# Substitutions in a nanobody against a halobacterial protein phosphatase

Target, a protein phosphatase from Halobacteria: MSRGDRFAPAAPGEEVVHGAAAPGFGRLDPTAAVDDWIAAMRERGVQRVCCLLSERQLERYGDLVGQYQRAFGREQVLHAPVPDHHLAARETLTDEVLPFFETADEQGEPVVTHCLAGIGRTGHVLAAWLVHARGYDPEGTIETVESTGRRPRDAVASGNATETELLALLESLA

Starting nanobody (VHH): QVQLQESGGGLVQAGGSLRLSCAASGSTIEGAYAGWYRQAPGKQREFVAISVGDWDFYAGSVKGRFTISRDNAKNTVYLQMNSLEPEDTAVYYCNVYRREDDYWGQGTQVTVSA

In silico complex, binder last:
Amino acid sequence: MSRGDRFAPAAPGEEVVHGAAAPGFGRLDPTAAVDDWIAAMRERGVQRVCCLLSERQLERYGDLVGQYQRAFGREQVLHAPVPDHHLAARETLTDEVLPFFETADEQGEPVVTHCLAGIGRTGHVLAAWLVHARGYDPEGTIETVESTGRRPRDAVASGNATETELLALLESLA
Amino acid sequence: QVQLQESGGGLVQAGGSLRLSCAASGSTIEGAYAGWYRQAPGKQREFVAISVGDWDFYAGSVKGRFTISRDNAKNTVYLQMNSLEPEDTAVYYCNVYRREDDYWGQGTQVTVSA
């Protein structure tokens, strides 16, 4: 059983889109945790994985995306890298992540998205989903995702974006 | 290496209060995310509260009843739990994370009787 992976839905009551930390986050050698992470996600009914790790962060795992694809199926895995402490590019959200979540939602098939800690980039992407598909406004989605222990404003807190930029991005996804 | 020691759990009647403490050793919690998660029997570990910088976040089910705080000089994070309900019964885990370091305590049991 995975412990401390921060697995939780995007919002209270959300049944499809979830967030989590990466396998083995906080360990010296996170590769040893990948099989257990995958097993824990499957036990929870997860059928799809969206990995937000940057290419550099992914290198610590060797072939993590391939491991996901072998476990879940090639079409069930998306790698949509987002630089740590940054907003996702609008095109990454509109052309890759949100369509991937929409397919999961249409089929009633739970998906987990993750970054490293499961807090910043994951929170940002989950906030985007709630605006896009669940009728949240930008301020409401941020508050809701914060209530799950995530930080959708992480890029703003890190000085890599402004609050205005975050809110405008989220509004554009409605 | 950071070690986390929770204390302050126990048995309390509904409507009562408890204060959890999590003492960290081996590194400062200043600038780190420091917080609390809980796990009831048969359930997922769920978010309760987290503090980082000037930001405090709470789960909706505890907002207004629980207060997170930290004392950087004592390297300790606290959870003041008021108006406790039986649904708050769980093992409470302290969590401290920064960069690629993610530490969890062993947990402290909180039991709220009707």

The site combined target loops, carrying R3, G4, R6, F7, F25, A117, I119, G149 and R151, with helical residues including R44, E146, S147 and T148. It mixed arginines with nonpolar patches, and the nanobody met it with both CDR and framework residues. Numbering runs sequentially along each chain rather than following an antibody scheme. All structures and outcomes here were computed, and none was measured in an experiment.

The starting nanobody was the first baseline, and a variant replaced the baseline only by ranking higher.

## Round 1: Y97K

The nanobody's Y97, in CDR3, rested against the target's F25, A117 and I119. With lysine there, predicted affinity fell sharply, and the baseline was kept. The variant could not be placed reliably on the target. Lysine probably suited this nonpolar patch poorly, replacing a broad ring with a thin, charged chain.

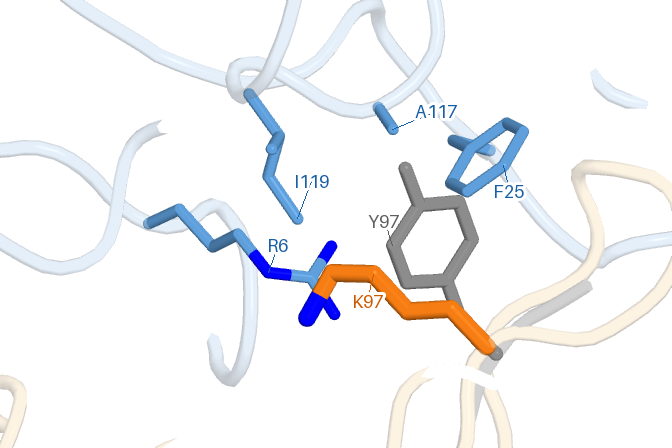
Y97K overlaid on the baseline pose near target R6, F25, A117 and I119, with the old side chain gray, the new one orange and target residues blue. Each close-up shows one of several predicted models, with close polar atoms joined by dashes; only those that persist from model to model count as bonds in the text.

## Round 2: D101Y

D101, in the binder's CDR3, only grazed the target's G26. The tyrosine variant ranked far worse and was set aside. It had no dependable binding geometry. So faint an original contact does not explain the loss, though the aspartate may have helped shape the loop.

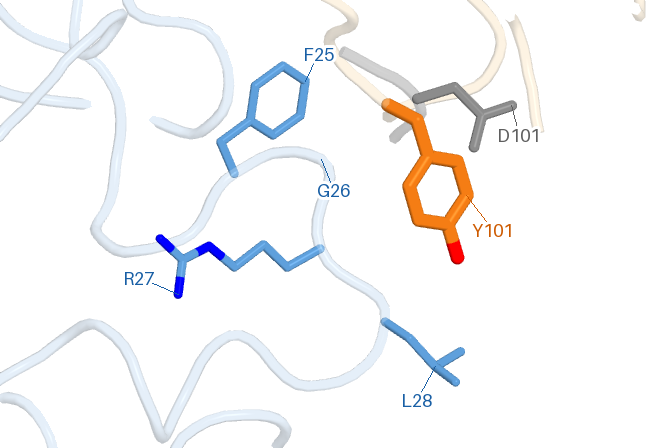
D101Y overlaid on the baseline pose beside target F25, G26, R27 and L28.

## Round 3: F57D

In CDR2, the binder's F57 lay against the target's E146 and R151. Aspartate was predicted to be strongly deleterious, leaving the baseline unchanged. The nanobody adopted a different pose, in which D57 formed a salt bridge with target R6. A carboxylate in the original location would have lost nonpolar contact and faced the like charge of E146, which may explain the move.

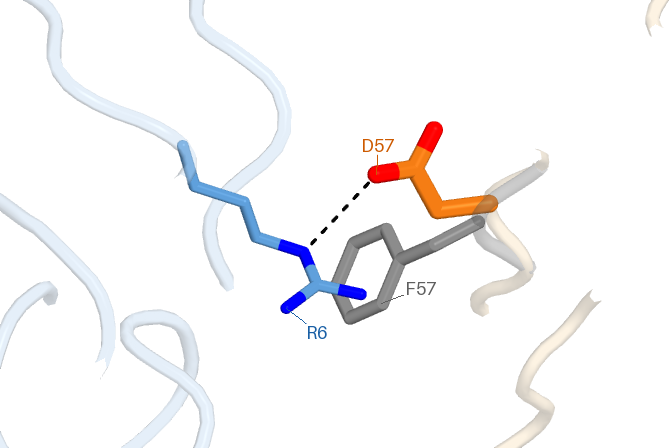
F57D near target R6, with the baseline binder superposed on the variant's pose.

## Round 4: F57L+R99F

This round paired leucine at binder position 57, where the ring met target E146 and R151, with phenylalanine at CDR3 position 99, where arginine brushed target F25. The pair came out behind in the prediction and was dropped. The pose changed, bringing L57 against F25 and leaving F99 without a consistent partner. Either substitution could have caused the rearrangement.

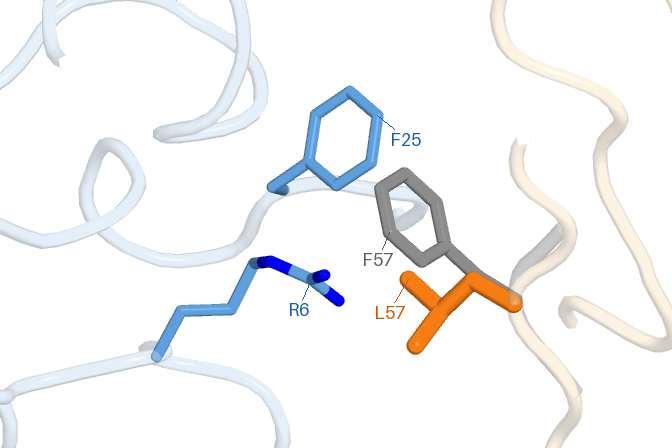
F57L near target R6 and F25, with the baseline binder superposed on the variant's pose.

## Round 5: D102S

The binder's CDR3 residue D102 made a salt bridge with target R6 and leaned on F25. Serine brought a large drop in predicted affinity, so the aspartate stayed. No trustworthy pose emerged. A short, neutral hydroxyl cannot form a salt bridge, and losing this precise pairing with R6 was the likely cost.

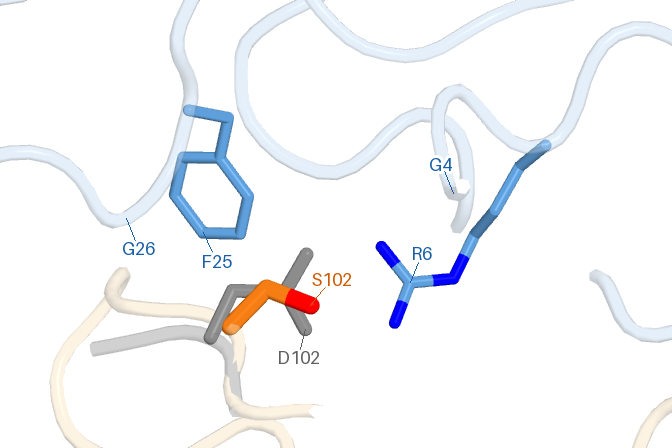
D102S overlaid on the baseline pose among target G4, R6, F25 and G26.

## Round 6: Y33W+F57Y

Y33, in the binder's CDR1, touched target I119 and R151 and hydrogen-bonded to the latter, while F57 met E146 and R151. Enlarging both rings ranked far worse, and the baseline stood. The placement of the nanobody became uncertain. Tryptophan removed the tyrosine hydroxyl at 33 and both substitutions added bulk around R151, but their effects could not be separated.

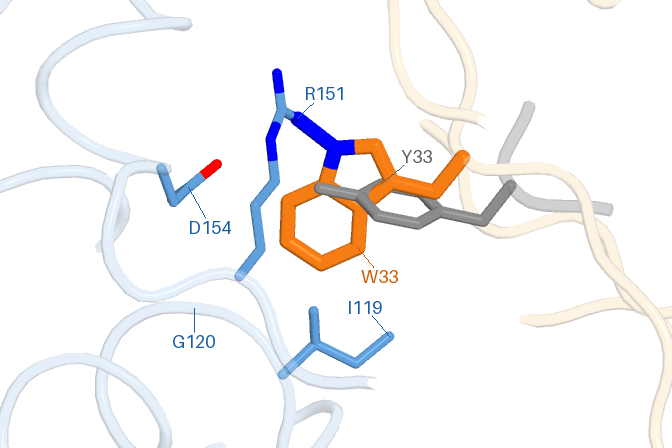
Y33W with target I119, G120, R151 and D154.

## Round 7: Y33Q+F57W

The same two binder residues, which both contacted target R151, became glutamine and tryptophan. This combination fell far behind in the prediction and was discarded. It too lacked a well-defined pose. Glutamine can hydrogen-bond but offers no ring to lie against I119 and R151, and tryptophan may have crowded E146. Neither explanation was tested alone.

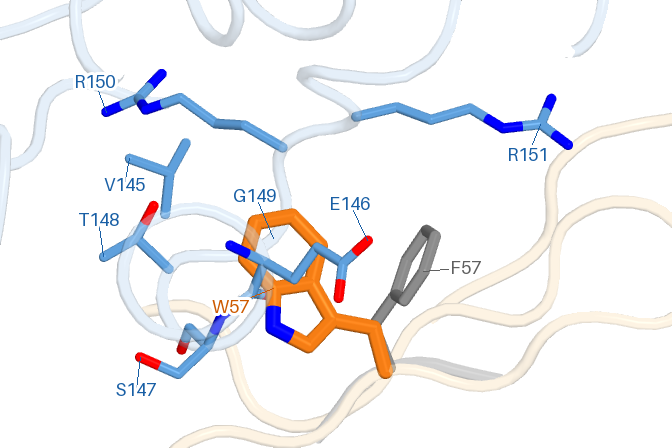
F57W overlaid on the baseline pose along target residues V145 to R151.

## Round 8: F57Y+D102S

Here the binder's F57, beside target E146 and R151, gained a hydroxyl, while D102, the partner of R6 and F25, became serine. Predicted affinity fell steeply, and neither substitution was retained. The complex could not be modelled with confidence. D102S had done the same alone, so the round revealed little about tyrosine at 57 beyond its failure to compensate.

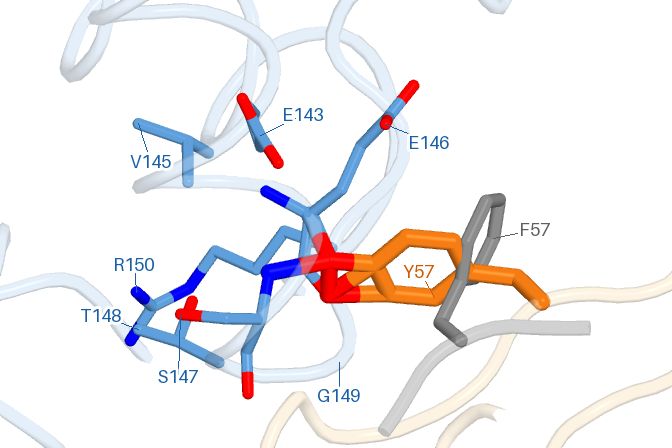
F57Y with target E143 and residues V145 to R150.

## Round 9: Y97E

Glutamate replaced the binder's Y97, whose ring covered target F25, A117 and I119. The variant ranked far lower than the baseline, which remained in place. No reliable pose was found. With both charges now disfavored here, the likely problem was exchanging an aromatic surface for a charged group of either sign.

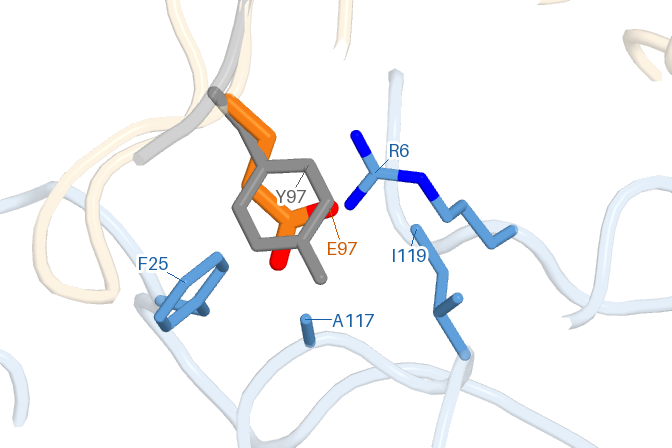
Y97E overlaid on the baseline pose near target R6, F25, A117 and I119.

## Round 10: I50M+Y97K

The binder's I50, in CDR2, had no persistent contact with the target, whereas Y97 sat on F25, A117 and I119. Together, methionine and lysine were predicted to be strongly deleterious and were not kept. The pose was again unresolved. Y97K was enough to account for this, leaving the effect of I50M unknown.

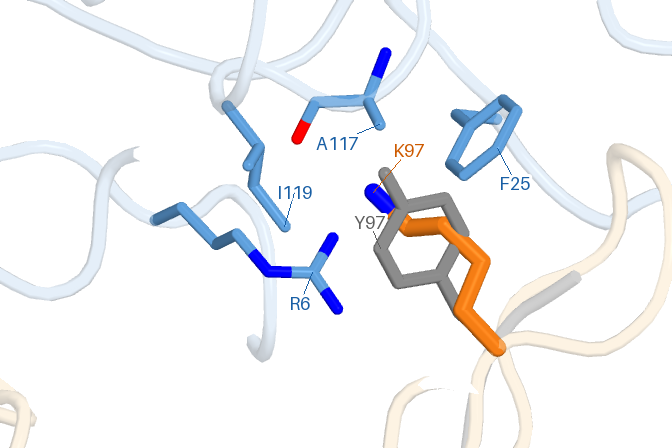
Y97K overlaid on the baseline pose, with target R6, F25, A117 and I119 drawn.

## Round 11: A34V+E100D

The binder's A34, in CDR1, made no lasting target contact, and E100, in CDR3, formed a salt bridge with target R60. With valine and aspartate in their places, predicted affinity rose, and A34V+E100D became the baseline.

V34 still did not engage the target. The shorter D100 gave up R60 and only skimmed F25, G26 and L116. Elsewhere, binder Y33 lost contact with target I119, and binder F57 with R151. The contacts therefore did not explain the gain. Valine may have filled space within the nanobody, or aspartate may have settled CDR3, but neither substitution could be credited individually.

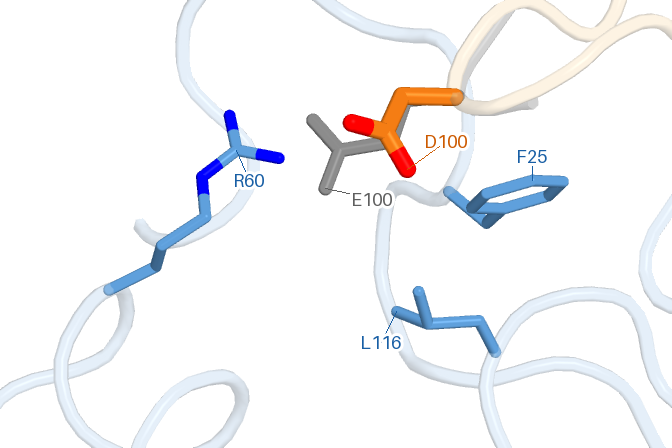
E100D with target F25, R60 and L116.

## Round 12: Y33V+N95V

In the new baseline, binder Y33 lay against target R151 and hydrogen-bonded to it, while N95, in CDR3, hydrogen-bonded to R6. Valine at both positions ranked far worse and was rejected. The nanobody had no convincing placement. A valine side chain cannot hydrogen-bond, so both arginines would have lost a polar partner, although which loss mattered more was unclear.

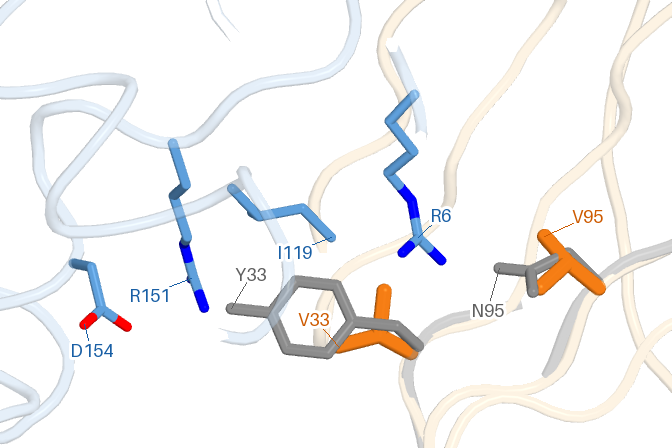
Y33V+N95V overlaid on the baseline pose near target R6, I119, R151 and D154.

## Round 13: D102E

This substitution lengthened the binder's D102, which was salt-bridged to target R6 and touched F25, by one methylene. It came out far behind in the prediction, and the baseline held. Although the charge was preserved, no dependable pose resulted. Taken with D102S, this suggested that the position needed a carboxylate at just the reach of aspartate.

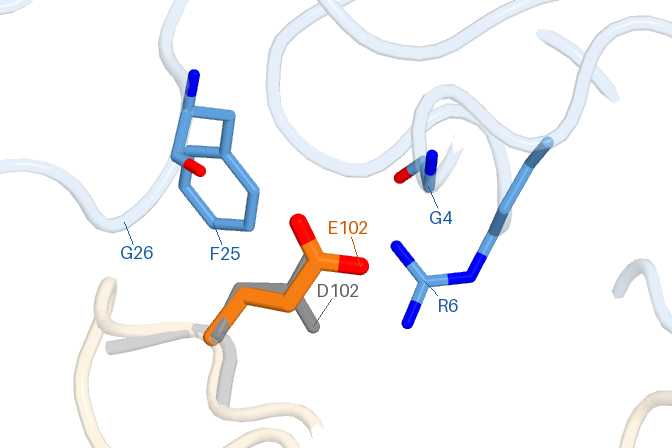
D102E overlaid on the baseline pose among target G4, R6, F25 and G26.

## Round 14: R99K

The binder's R99 made only glancing contact with target F25. Lysine was predicted to be roughly neutral and was not carried forward. K99 brushed F25 in the same way, and the framework residue Q44 gained close contact with target R44. Exchanging one long cation for another at the interface's edge probably changed little that mattered.

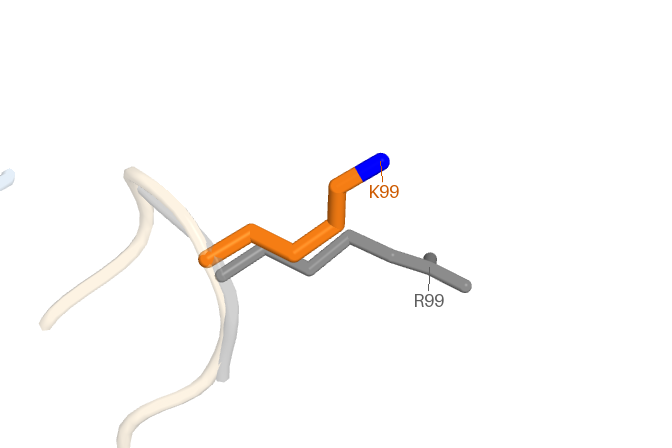
R99K, with no target residue near enough to be drawn.

## Round 15: F57I

In this baseline, the binder's F57 rested on target E146 alone. Isoleucine was predicted to be beneficial and joined the baseline. I57 kept the E146 contact, and the nearby binder residue W55 now lay against E146 too.

A compact, branched side chain may have left room for W55 while preserving the nonpolar contact that aspartate could not offer. The similar leucine had ranked worse, but together with R99F and on the earlier baseline, so the two were never directly compared.

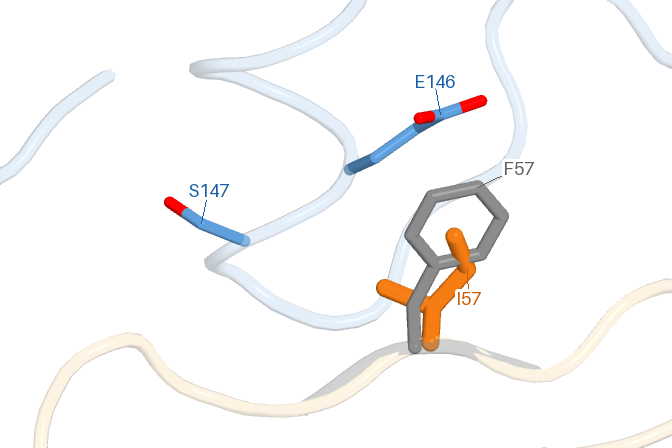
F57I with target E146 and S147.

## The resulting design

The best design carried A34V+F57I+E100D. It ranked far better than the starting nanobody, and its interface was predicted with confidence.

Final nanobody: QVQLQESGGGLVQAGGSLRLSCAASGSTIEGAYVGWYRQAPGKQREFVAISVGDWDIYAGSVKGRFTISRDNAKNTVYLQMNSLEPEDTAVYYCNVYRRDDDYWGQGTQVTVSA

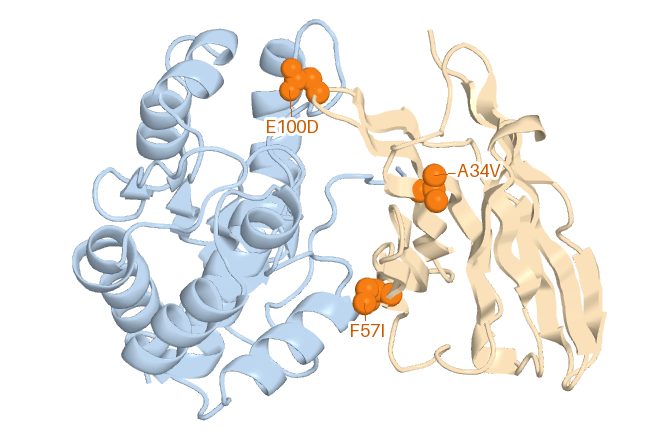
The whole final complex, with the target pale blue, the binder pale orange and the side chains that differ from the start as orange spheres.

## What the predictions favor for this target

The modelled interface centered on target R6 and the nonpolar patch around F25. The predictions favor aspartate at binder position 102 to pair with R6, alongside hydrogen bonds from Y37 and N95, and the ring of Y97 over F25, A117 and I119. They disfavor either charge at 97, serine or glutamate at 102, and tyrosine at 101.

Around target E146 and R151, they favor a compact hydrophobic residue, specifically isoleucine, at binder position 57, and disfavor aspartate there. Y33 hydrogen-bonded to R151, and W55 hydrogen-bonded to E146 while lying against R150 and R151. Every variant that replaced Y33 or N95, or enlarged residue 57, ranked far lower, though always with a second substitution present.

V34 and D100 are favored as a pair, the salt bridge to target R60 appeared dispensable, and position 99 tolerated lysine. The framework completed the interface, with binder Q44 on target R44, R45 on R3, F47 across S147 to G149, and W104 on G4. These positions, like Y37 and W55, were never varied, so only their modelled contacts argue for keeping them.